# Mutating a minibinder against a HicB family antitoxin

The target was a bacterial HicB family antitoxin from a type II toxin-antitoxin system.

Target sequence: MAGYQAEFKPEGDAIVVTFPDVGYGATQGATEAEAMEMAEDFLVMAIGDLIKQGKDMPEATTRRGRKYRWIKLPALASVKVELHRALKDSGVRKAELARRLKISRGNVDRLFDLRHNTRLELLEAAFAVLGRRLLIGVEKAA

Starting binder: MKLKKFGKNYLFRVSKDEKYKLPYLIKSLKLSEFELFIHNKKGIYIMLVPEKYVSKEIIEYAKQ

The two are predicted to dock like this:
């Protein structure tokens, strides 16, 4: 799953969260639990904005210290990040993707909307147009 | 609403019942679309704004 480290910094009555690898921006929560929820939502928003702009995904780096925590994208969002990478790598235009999938351009745009609930079958078909096969892994929870 | 200094920026937290304050804040900050960062989660807005755009009047407004 895609993920980025976030810095959690107490600032008075709040915990401010930033993402060193993702760029400008911050969020916050009043408690650690709220700060985690805000960080997760922030990451979906920030990465979604980069995809909408047609930008490459930032490189995730590892940072040490108790103030850093890995924030993961939801599974569906992570698949859509990979679809975005595949689209950019292929040079295929969204119009061509729409034509080959026999769906509207608006429905193609939803494939890259990290918050839209896209059917897995459509994602598999989109990867196939881009010359890719979607592989699924599951591991034991800790 | 709450306002905190964070580095060379201010962080605003605008709660759900304060959403009506956003138009004034955004207009008063005189930001271009490239300088305004807003995170909205279910009606809670977190705004990160460079300090140079945050006047004394805006600070006083945020304390209300």
């Amino acid at each position: 799953m895609a993920g980025y480290q976030a810095e959690f910094k107490p600032e008075g009555d709040a915990i401010v969260v930033t993402f060193p690898d993702v760029g400008y921006g911050a969020t916050q929560g009043a408690t650690e639990a709220e700060a985690m929820e805000m960080a997760e939502d922030f990451l979906v928003m920030a990465i979604g904005d980069l995809i909408k702009q047609g930008k490459d995904m930032p490189e995730a780096t590892t940072r040490r210290g108790r103030k850093y925590r890995w924030i993961k994208l939801p599974a569906l969002a992570s698949v859509k990040v990979e679809l975005h990478r595949a689209l950019k790598d292929s040079g295929v235009r969204k119009a061509e993707l729409a034509r080959r999938l026999k769906i509207s351009r608006g429905n193609v745009d939803r494939l890259f909307d990290l918050r839209h609930n896209t059917r897995l079958e459509l994602l598999e078909a989109a990867f196939a147009v881009l010359g890719r096969r979607l592989l699924i892994g599951v591991e034991k929870a800790a | 609403m709450k306002l905190k200094k964070f580095g060379k920026n201010y962080l605003f937290r605008v709660s759900k019942d304060e959403k009506y304050k956003l138009p004034y804040l955004i207009k008063s900050l005189k930001l271009s679309e490239f300088e305004l960062f807003i995170h909205n989660k279910k009606g809670i807005y977190i705004m990160l704004v460079p300090e140079k755009y945050v006047s004394k009047e805006i600070i006083e407004y945020a304390k209300q």

Nothing was tested at the bench, so all structures and effects on binding described here are computed predictions.

## Trial 1: F6T

F6T ranked worse than the starting design. On the binder's first strand, F6 had rested against target E11, V16 and T18, whereas the threonine variant could not be placed on the target with confidence. Threonine is smaller and more polar, and probably covered too little of this stretch of target strand. The starting design was kept.

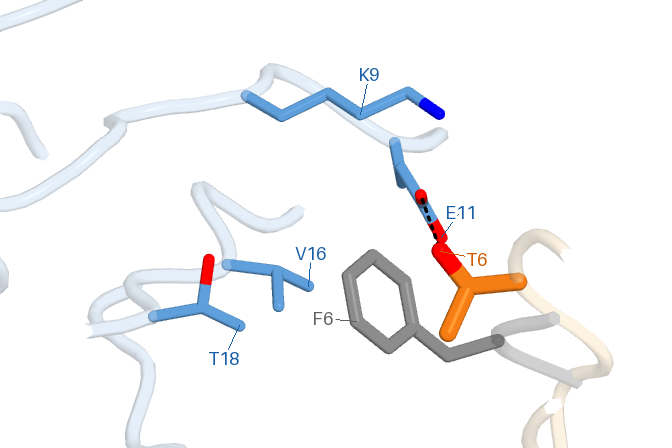
F6T near target K9, E11, V16 and T18, with the old side chain in gray, the new one in orange and target residues in blue. Only one of the repeated predictions is pictured each time, with dashes for its possible hydrogen bonds; the text goes by what most predictions agree on, which may be fewer bonds.

## Trial 2: R13L + S32E

R13L + S32E was predicted to stabilize the complex and became the best design so far. Binder R13, on the second strand, had formed a salt bridge with target E34, and the leucine lay against target Q28 instead. Loop position 32 made no lasting contact as either serine or glutamate.

Elsewhere, binder E35 gained a salt bridge with target K55, binder F37 reached target V22, and binder F6 traded target T18 for K9. Binder K2 and K4 lost their salt bridges with target D13. The new packing may have outweighed the lost charge pairs, but neither mutation was tried alone.

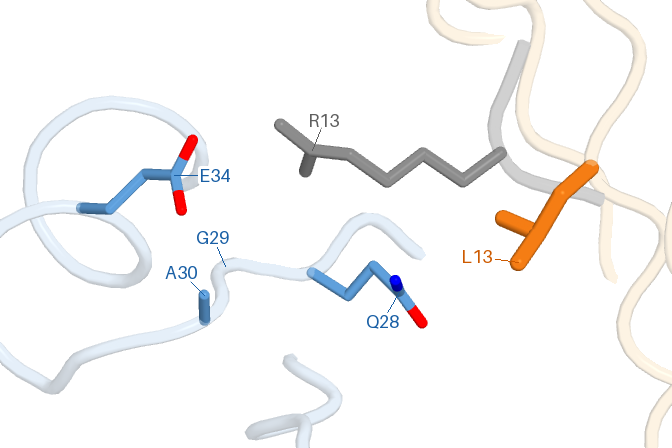
R13L beside target Q28, G29, A30 and E34.

## Trial 3: L11W

L11W ranked far worse than the best design so far and was dropped. Binder L11, on the second strand, had only grazed target V16, A26 and Q28. With tryptophan, no reliable binding arrangement emerged. Such light contact can look like space waiting to be filled, but the rigid indole ring was probably too large for it.

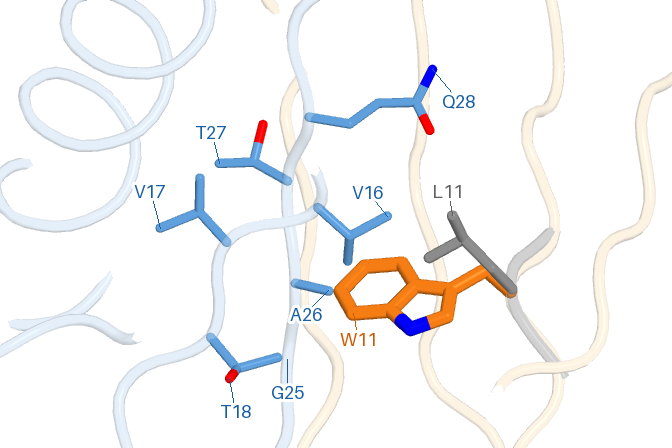
L11W overlaid on the earlier complex, near target V16, T18, A26 and Q28.

## Trial 4: K21R + F37E

K21R + F37E was predicted to be very harmful, and the pair was discarded. Binder K21, in the first helix, had no stable contact with the target. Binder F37 sat in a loop against target V22, G23, F42, M45, A46 and L50, with a backbone-to-backbone hydrogen bond to target Y24.

The variant's position on the target was uncertain. F37E was the likelier cause, since a carboxylate is costly to bury on a nonpolar surface, although the trial did not separate the mutations.

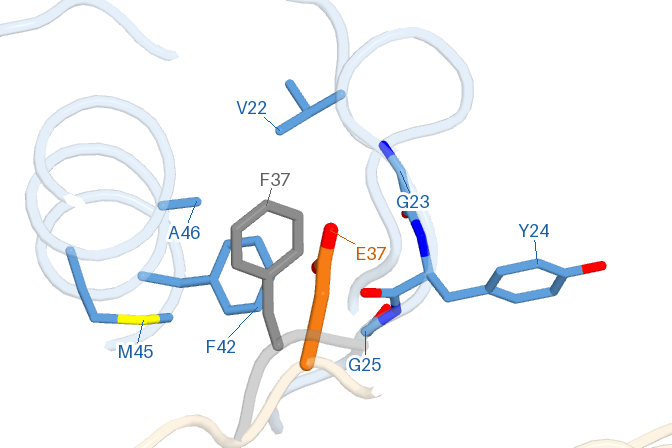
F37E overlaid on the earlier complex, among target V22, Y24, F42, M45 and A46.

## Trial 5: K41N

K41N was predicted to be harmless but brought no gain, so lysine stayed. In its loop, binder K41 had leaned on target M38 and D41 and formed a salt bridge with the aspartate. Asparagine kept the M38 contact and hydrogen-bonded to target D41, suggesting that a neutral polar partner was enough.

Binder E35 and F37 also came to rest on target Y24, while F37 lost its backbone hydrogen bond to that residue and its contacts with target V22 and G23.

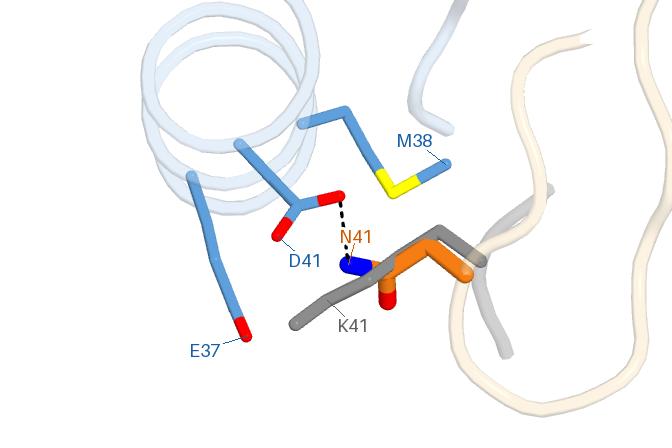
K41N next to target E37, M38 and D41.

## Trial 6: K5H + L48D

K5H + L48D was predicted to destabilize the complex severely and was not kept. Binder K5, on the first strand, had only brushed target E11, while binder L48, on the third strand, had covered target G25 and A26. No dependable placement was found for the variant.

Glycine and alanine offer no side chain that could compensate a buried charge, which made L48D the more plausible culprit. A contribution from K5H could not be excluded.

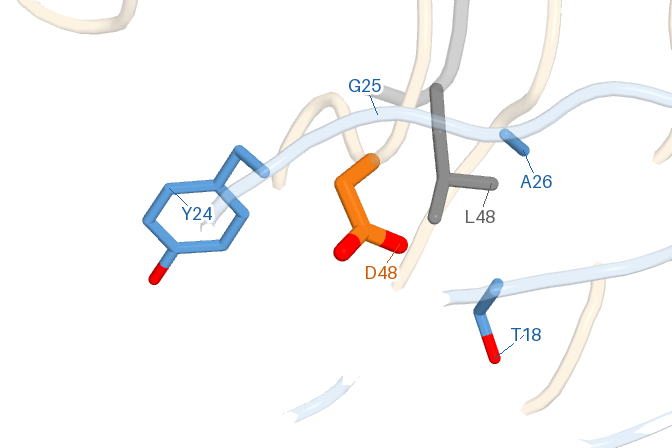
L48D overlaid on the earlier complex, near target T18, Y24, G25 and A26.

## Trial 7: K5A + L13F + H39F

K5A + L13F + H39F ranked far worse, leaving the best design so far unchanged. Binder K5 had made slight contact with target E11, and binder L13 had lain on target Q28. The binder's loop residue H39 had done much more: it hydrogen-bonded to target T27, D41 and the backbone of F42, and nestled among those residues and target M38 and M45.

The variant lacked a trustworthy binding mode. Phenylalanine has a ring but none of histidine's hydrogen-bonding nitrogens, which could account for the result, though the other mutations may have contributed.

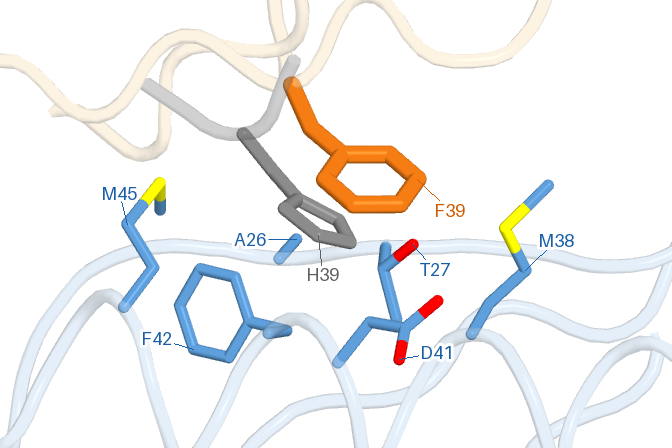
H39F among target T27, M38, D41, F42 and M45.

## Trial 8: K5L

K5L was predicted to be harmful and was set aside. Where binder K5 had skimmed target E11, the leucine settled against target T18, and the binder shifted. Binder M1 and L3 picked up target E11, and L3 also met target V16, but binder F6 lost its contacts with target K9, E11 and V16. The new nonpolar side chain seemed to favor a different seating of the first strand, at the expense of the phenylalanine.

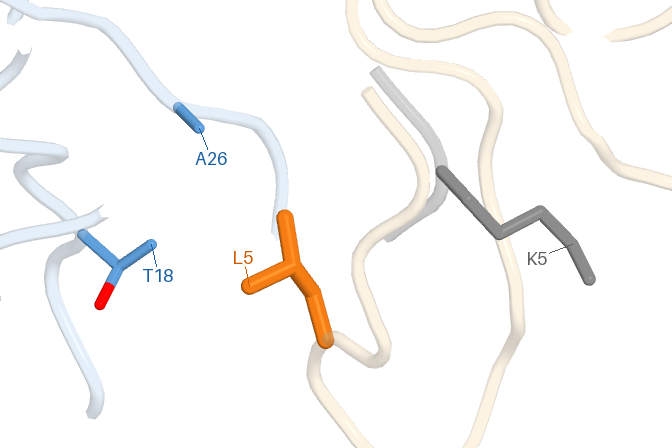
K5L near target T18 and A26, with the earlier binder overlaid on the new complex.

## Trial 9: L36E

With L36E, the design ranked much worse, and leucine was retained. Binder L36 had rested on target Y24 from the loop that also carried binder F37. The glutamate variant could not be docked reliably. A negative charge may have been unwelcome beside the tyrosine ring and the neighboring nonpolar patch, but the contacts alone did not explain so large a drop.

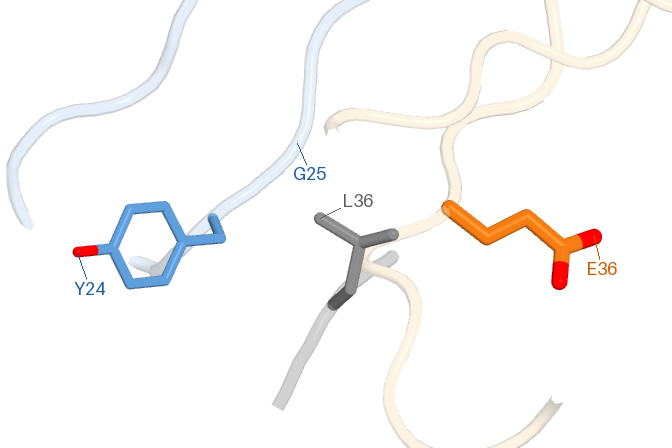
L36E overlaid on the earlier complex, beside target Y24 and G25.

## Trial 10: L13I + H39Y + L48N

L13I + H39Y + L48N was predicted to destabilize the complex strongly and was abandoned. Binder L13 had contacted target Q28, binder H39 had filled the site around target T27 and D41, and binder L48 had covered target G25 and A26. The variant's binding geometry was unresolved.

Tyrosine can hydrogen-bond, but its hydroxyl lies well beyond the reach of histidine's nitrogens and may not have fitted. Asparagine also put a polar amide where leucine had packed. No single mutation could be blamed.

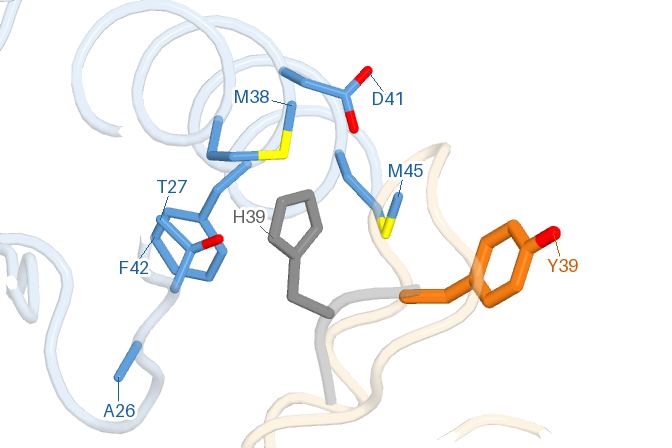
H39Y among target T27, M38, D41, F42 and M45.

## Trial 11: E33D + F37L + H39V

E33D + F37L + H39V ranked far below the best design so far and went no further. Binder E33, in a loop, had no persistent target contact, whereas binder F37 and H39 had both pressed against target F42 and M45. The model gave no clear placement for the variant.

Leucine kept position 37 nonpolar, but valine at 39 could not replace the hydrogen bonds to target T27 and D41. That loss was the most likely cause, although it was not isolated.

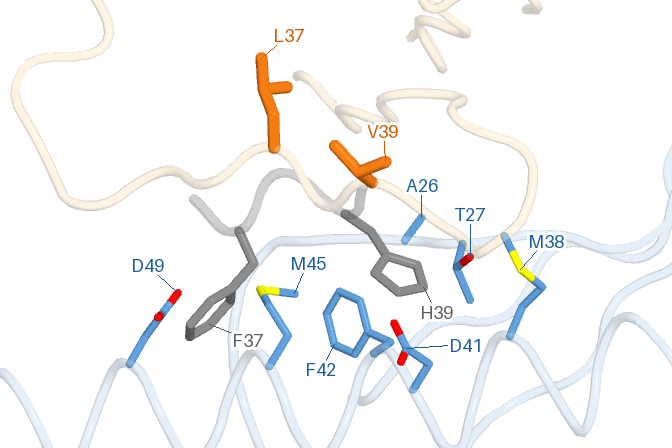
F37L + H39V overlaid on the earlier complex, near target T27, D41, F42, M45 and D49.

## Trial 12: F37E + H39Q

F37E + H39Q was predicted to be highly harmful and was rejected. Binder F37's packing around target F42 and binder H39's hydrogen bonds gave way to a complex too uncertain to interpret. Glutamine can mimic some of histidine's hydrogen bonding, though not its flat ring. Because glutamate at 37 had already appeared in a poorly ranked variant, this trial said little about glutamine itself.

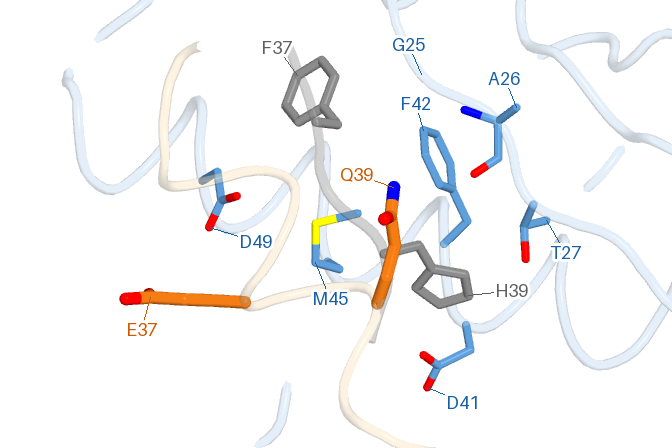
F37E + H39Q overlaid on the earlier complex, near target T27, D41, F42, M45 and D49.

## Trial 13: F37I

F37I ranked about level with the best design so far and was not adopted. Isoleucine touched target G23, Y24 and F42 and preserved the backbone hydrogen bond to target Y24, but lacked phenylalanine's contacts with target V22, M45, A46 and L50. An aromatic ring was thus dispensable in the model, perhaps because a smaller nonpolar side chain still covered enough of the patch.

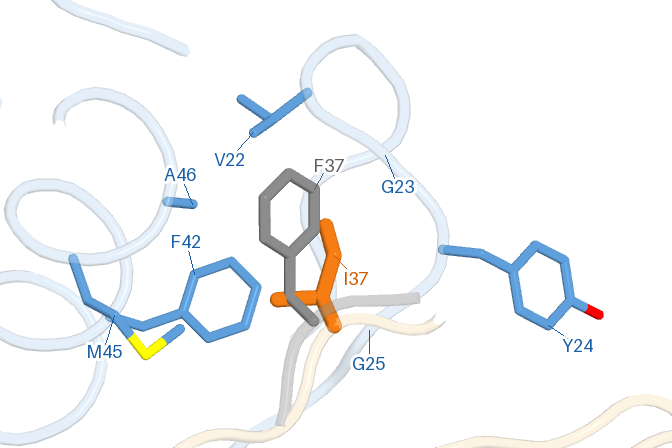
F37I among target V22, G23, Y24, F42 and M45.

## Trial 14: K4R + F6I + I46F

K4R + F6I + I46F left the predicted stability essentially unchanged, and none of the mutations was carried forward. Binder R4, on the first strand, kept lysine's hydrogen bond to target Q28, adding another to the backbone of target E11 and a salt bridge with target D13. Binder I6 retained target E11 but lost K9 and V16. On the third strand, binder F46 extended isoleucine's contact with target T27 to Q28 and M38.

Binder F37 also came to lie on target Y24, losing its backbone hydrogen bond there and its contacts with target V22 and G23. Gains and losses may have cancelled.

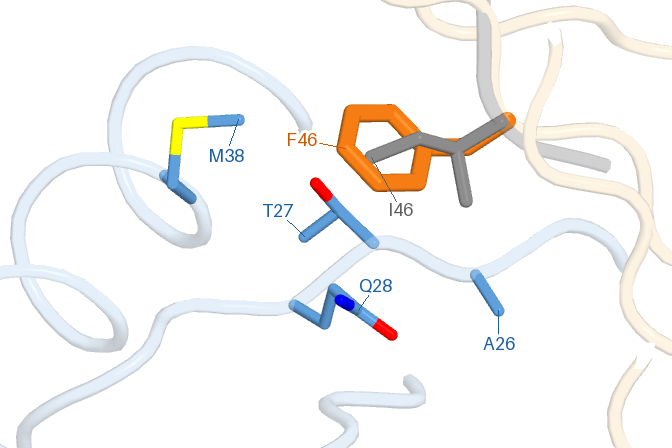
I46F beside target A26, T27, Q28 and M38.

## Trial 15: H39S

H39S ranked far worse, so histidine remained. Binder H39 had hydrogen-bonded to target T27, D41 and the F42 backbone while packing against target M38 and M45. With serine, the binder had no well-defined place on the target.

This mutation isolated position 39 and showed that a small polar side chain was insufficient in the model. Together with the phenylalanine, tyrosine, valine and glutamine variants, it suggested that the site needed histidine's particular combination of shape and hydrogen bonding.

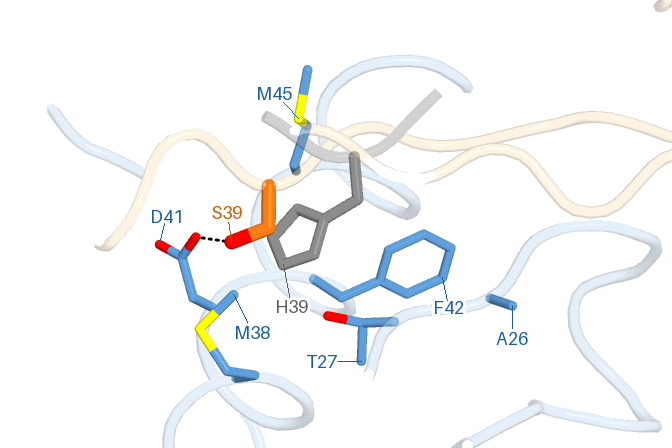
H39S among target T27, M38, D41, F42 and M45.

## Trial 16: G7D

G7D was predicted to be helpful and became the best design so far. Binder G7, in the loop following the first strand, had made no regular contact with the target. Aspartate formed a salt bridge with target K9, next to where binder F6 already packed. The gain probably came from adding a complementary charge without giving up an existing contact.

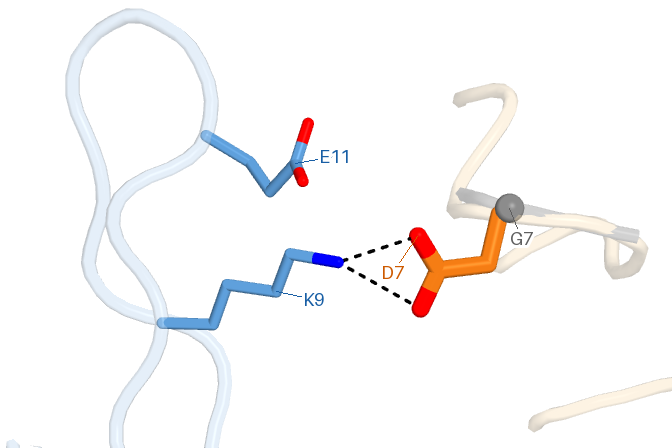
G7D near target K9 and E11.

## Trial 17: L13Y + L36G + F37Y

L13Y + L36G + F37Y ranked better than the G7D design and was carried forward. Binder Y13 kept leucine's packing on target Q28 and added a hydrogen bond to it, while binder K4 lost its own bond to that residue. Binder G36 only grazed target Y24, where leucine had packed. Binder Y37 retained the contacts with target V22, G23, F42, M45 and A46 and the backbone bond to target Y24, but lost target D49 and L50. Target A26 now touched binder I46 instead of L48.

The hydrogen bond from Y13 was a plausible source of the gain, though no mutation was isolated. The tolerance of glycine at 36 suggested that L36E had suffered more from adding glutamate than from removing leucine.

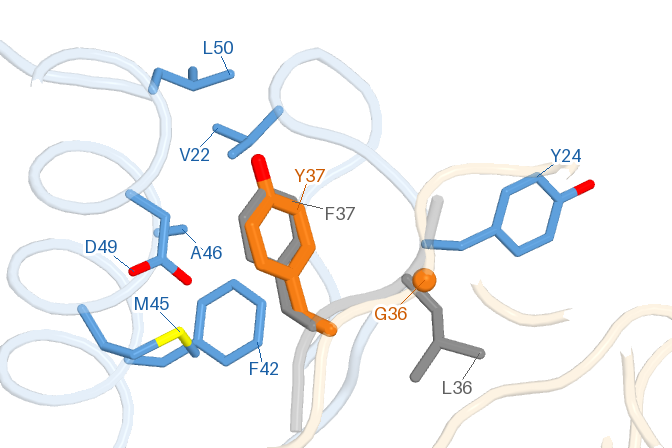
L36G + F37Y near target V22, Y24, F42, M45, A46, D49 and L50.

## The final design

The best design overall came from trial 17 and differed from the start by G7D + R13Y + S32E + L36G + F37Y. It ranked far better than the starting design, and its interface was predicted with confidence.

Final binder: MKLKKFDKNYLFYVSKDEKYKLPYLIKSLKLEEFEGYIHNKKGIYIMLVPEKYVSKEIIEYAKQ

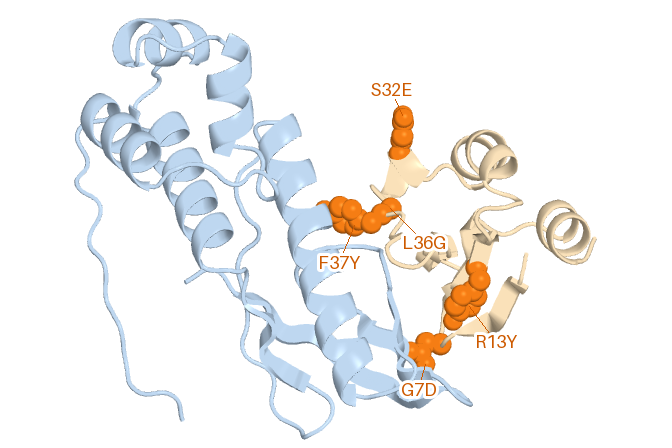
The whole final complex, with the target in pale blue, the binder in pale orange and the side chains that differ from the start as orange spheres.

## What this target wants from a binder

The predictions favored histidine at binder position 39, hydrogen-bonded to target T27, D41 and the F42 backbone. Every variant that replaced it ranked far worse, although only serine was tried alone. At binder position 37 they favored a largely nonpolar side chain against the patch around target F42, with a backbone hydrogen bond to target Y24. Phenylalanine, isoleucine and tyrosine were all accommodated.

Along the binder's strands, the favored designs had F6 against target K9, E11 and V16, a modestly sized L11 on target V16, and nonpolar I46 and L48 over target residues Y24 to T27. Binder Y13 offered target Q28 both packing and a hydrogen bond. Binder F34 and P50 also lay on target Y24 but were never mutated.

Around this core, the predictions favored complementary charges, most directly binder D7 opposite target K9. The final model also paired binder E35 with target K55, binder K42 with target E34 and E37, and binder K41 with target D41, where asparagine served about as well.

On the binder, the predictions argued against leucine at 5, threonine at 6, tryptophan at 11, glutamate at 36 and replacing H39. Glutamate at 37 and aspartate or asparagine at 48 also looked unfavorable, though they were seen only alongside other mutations.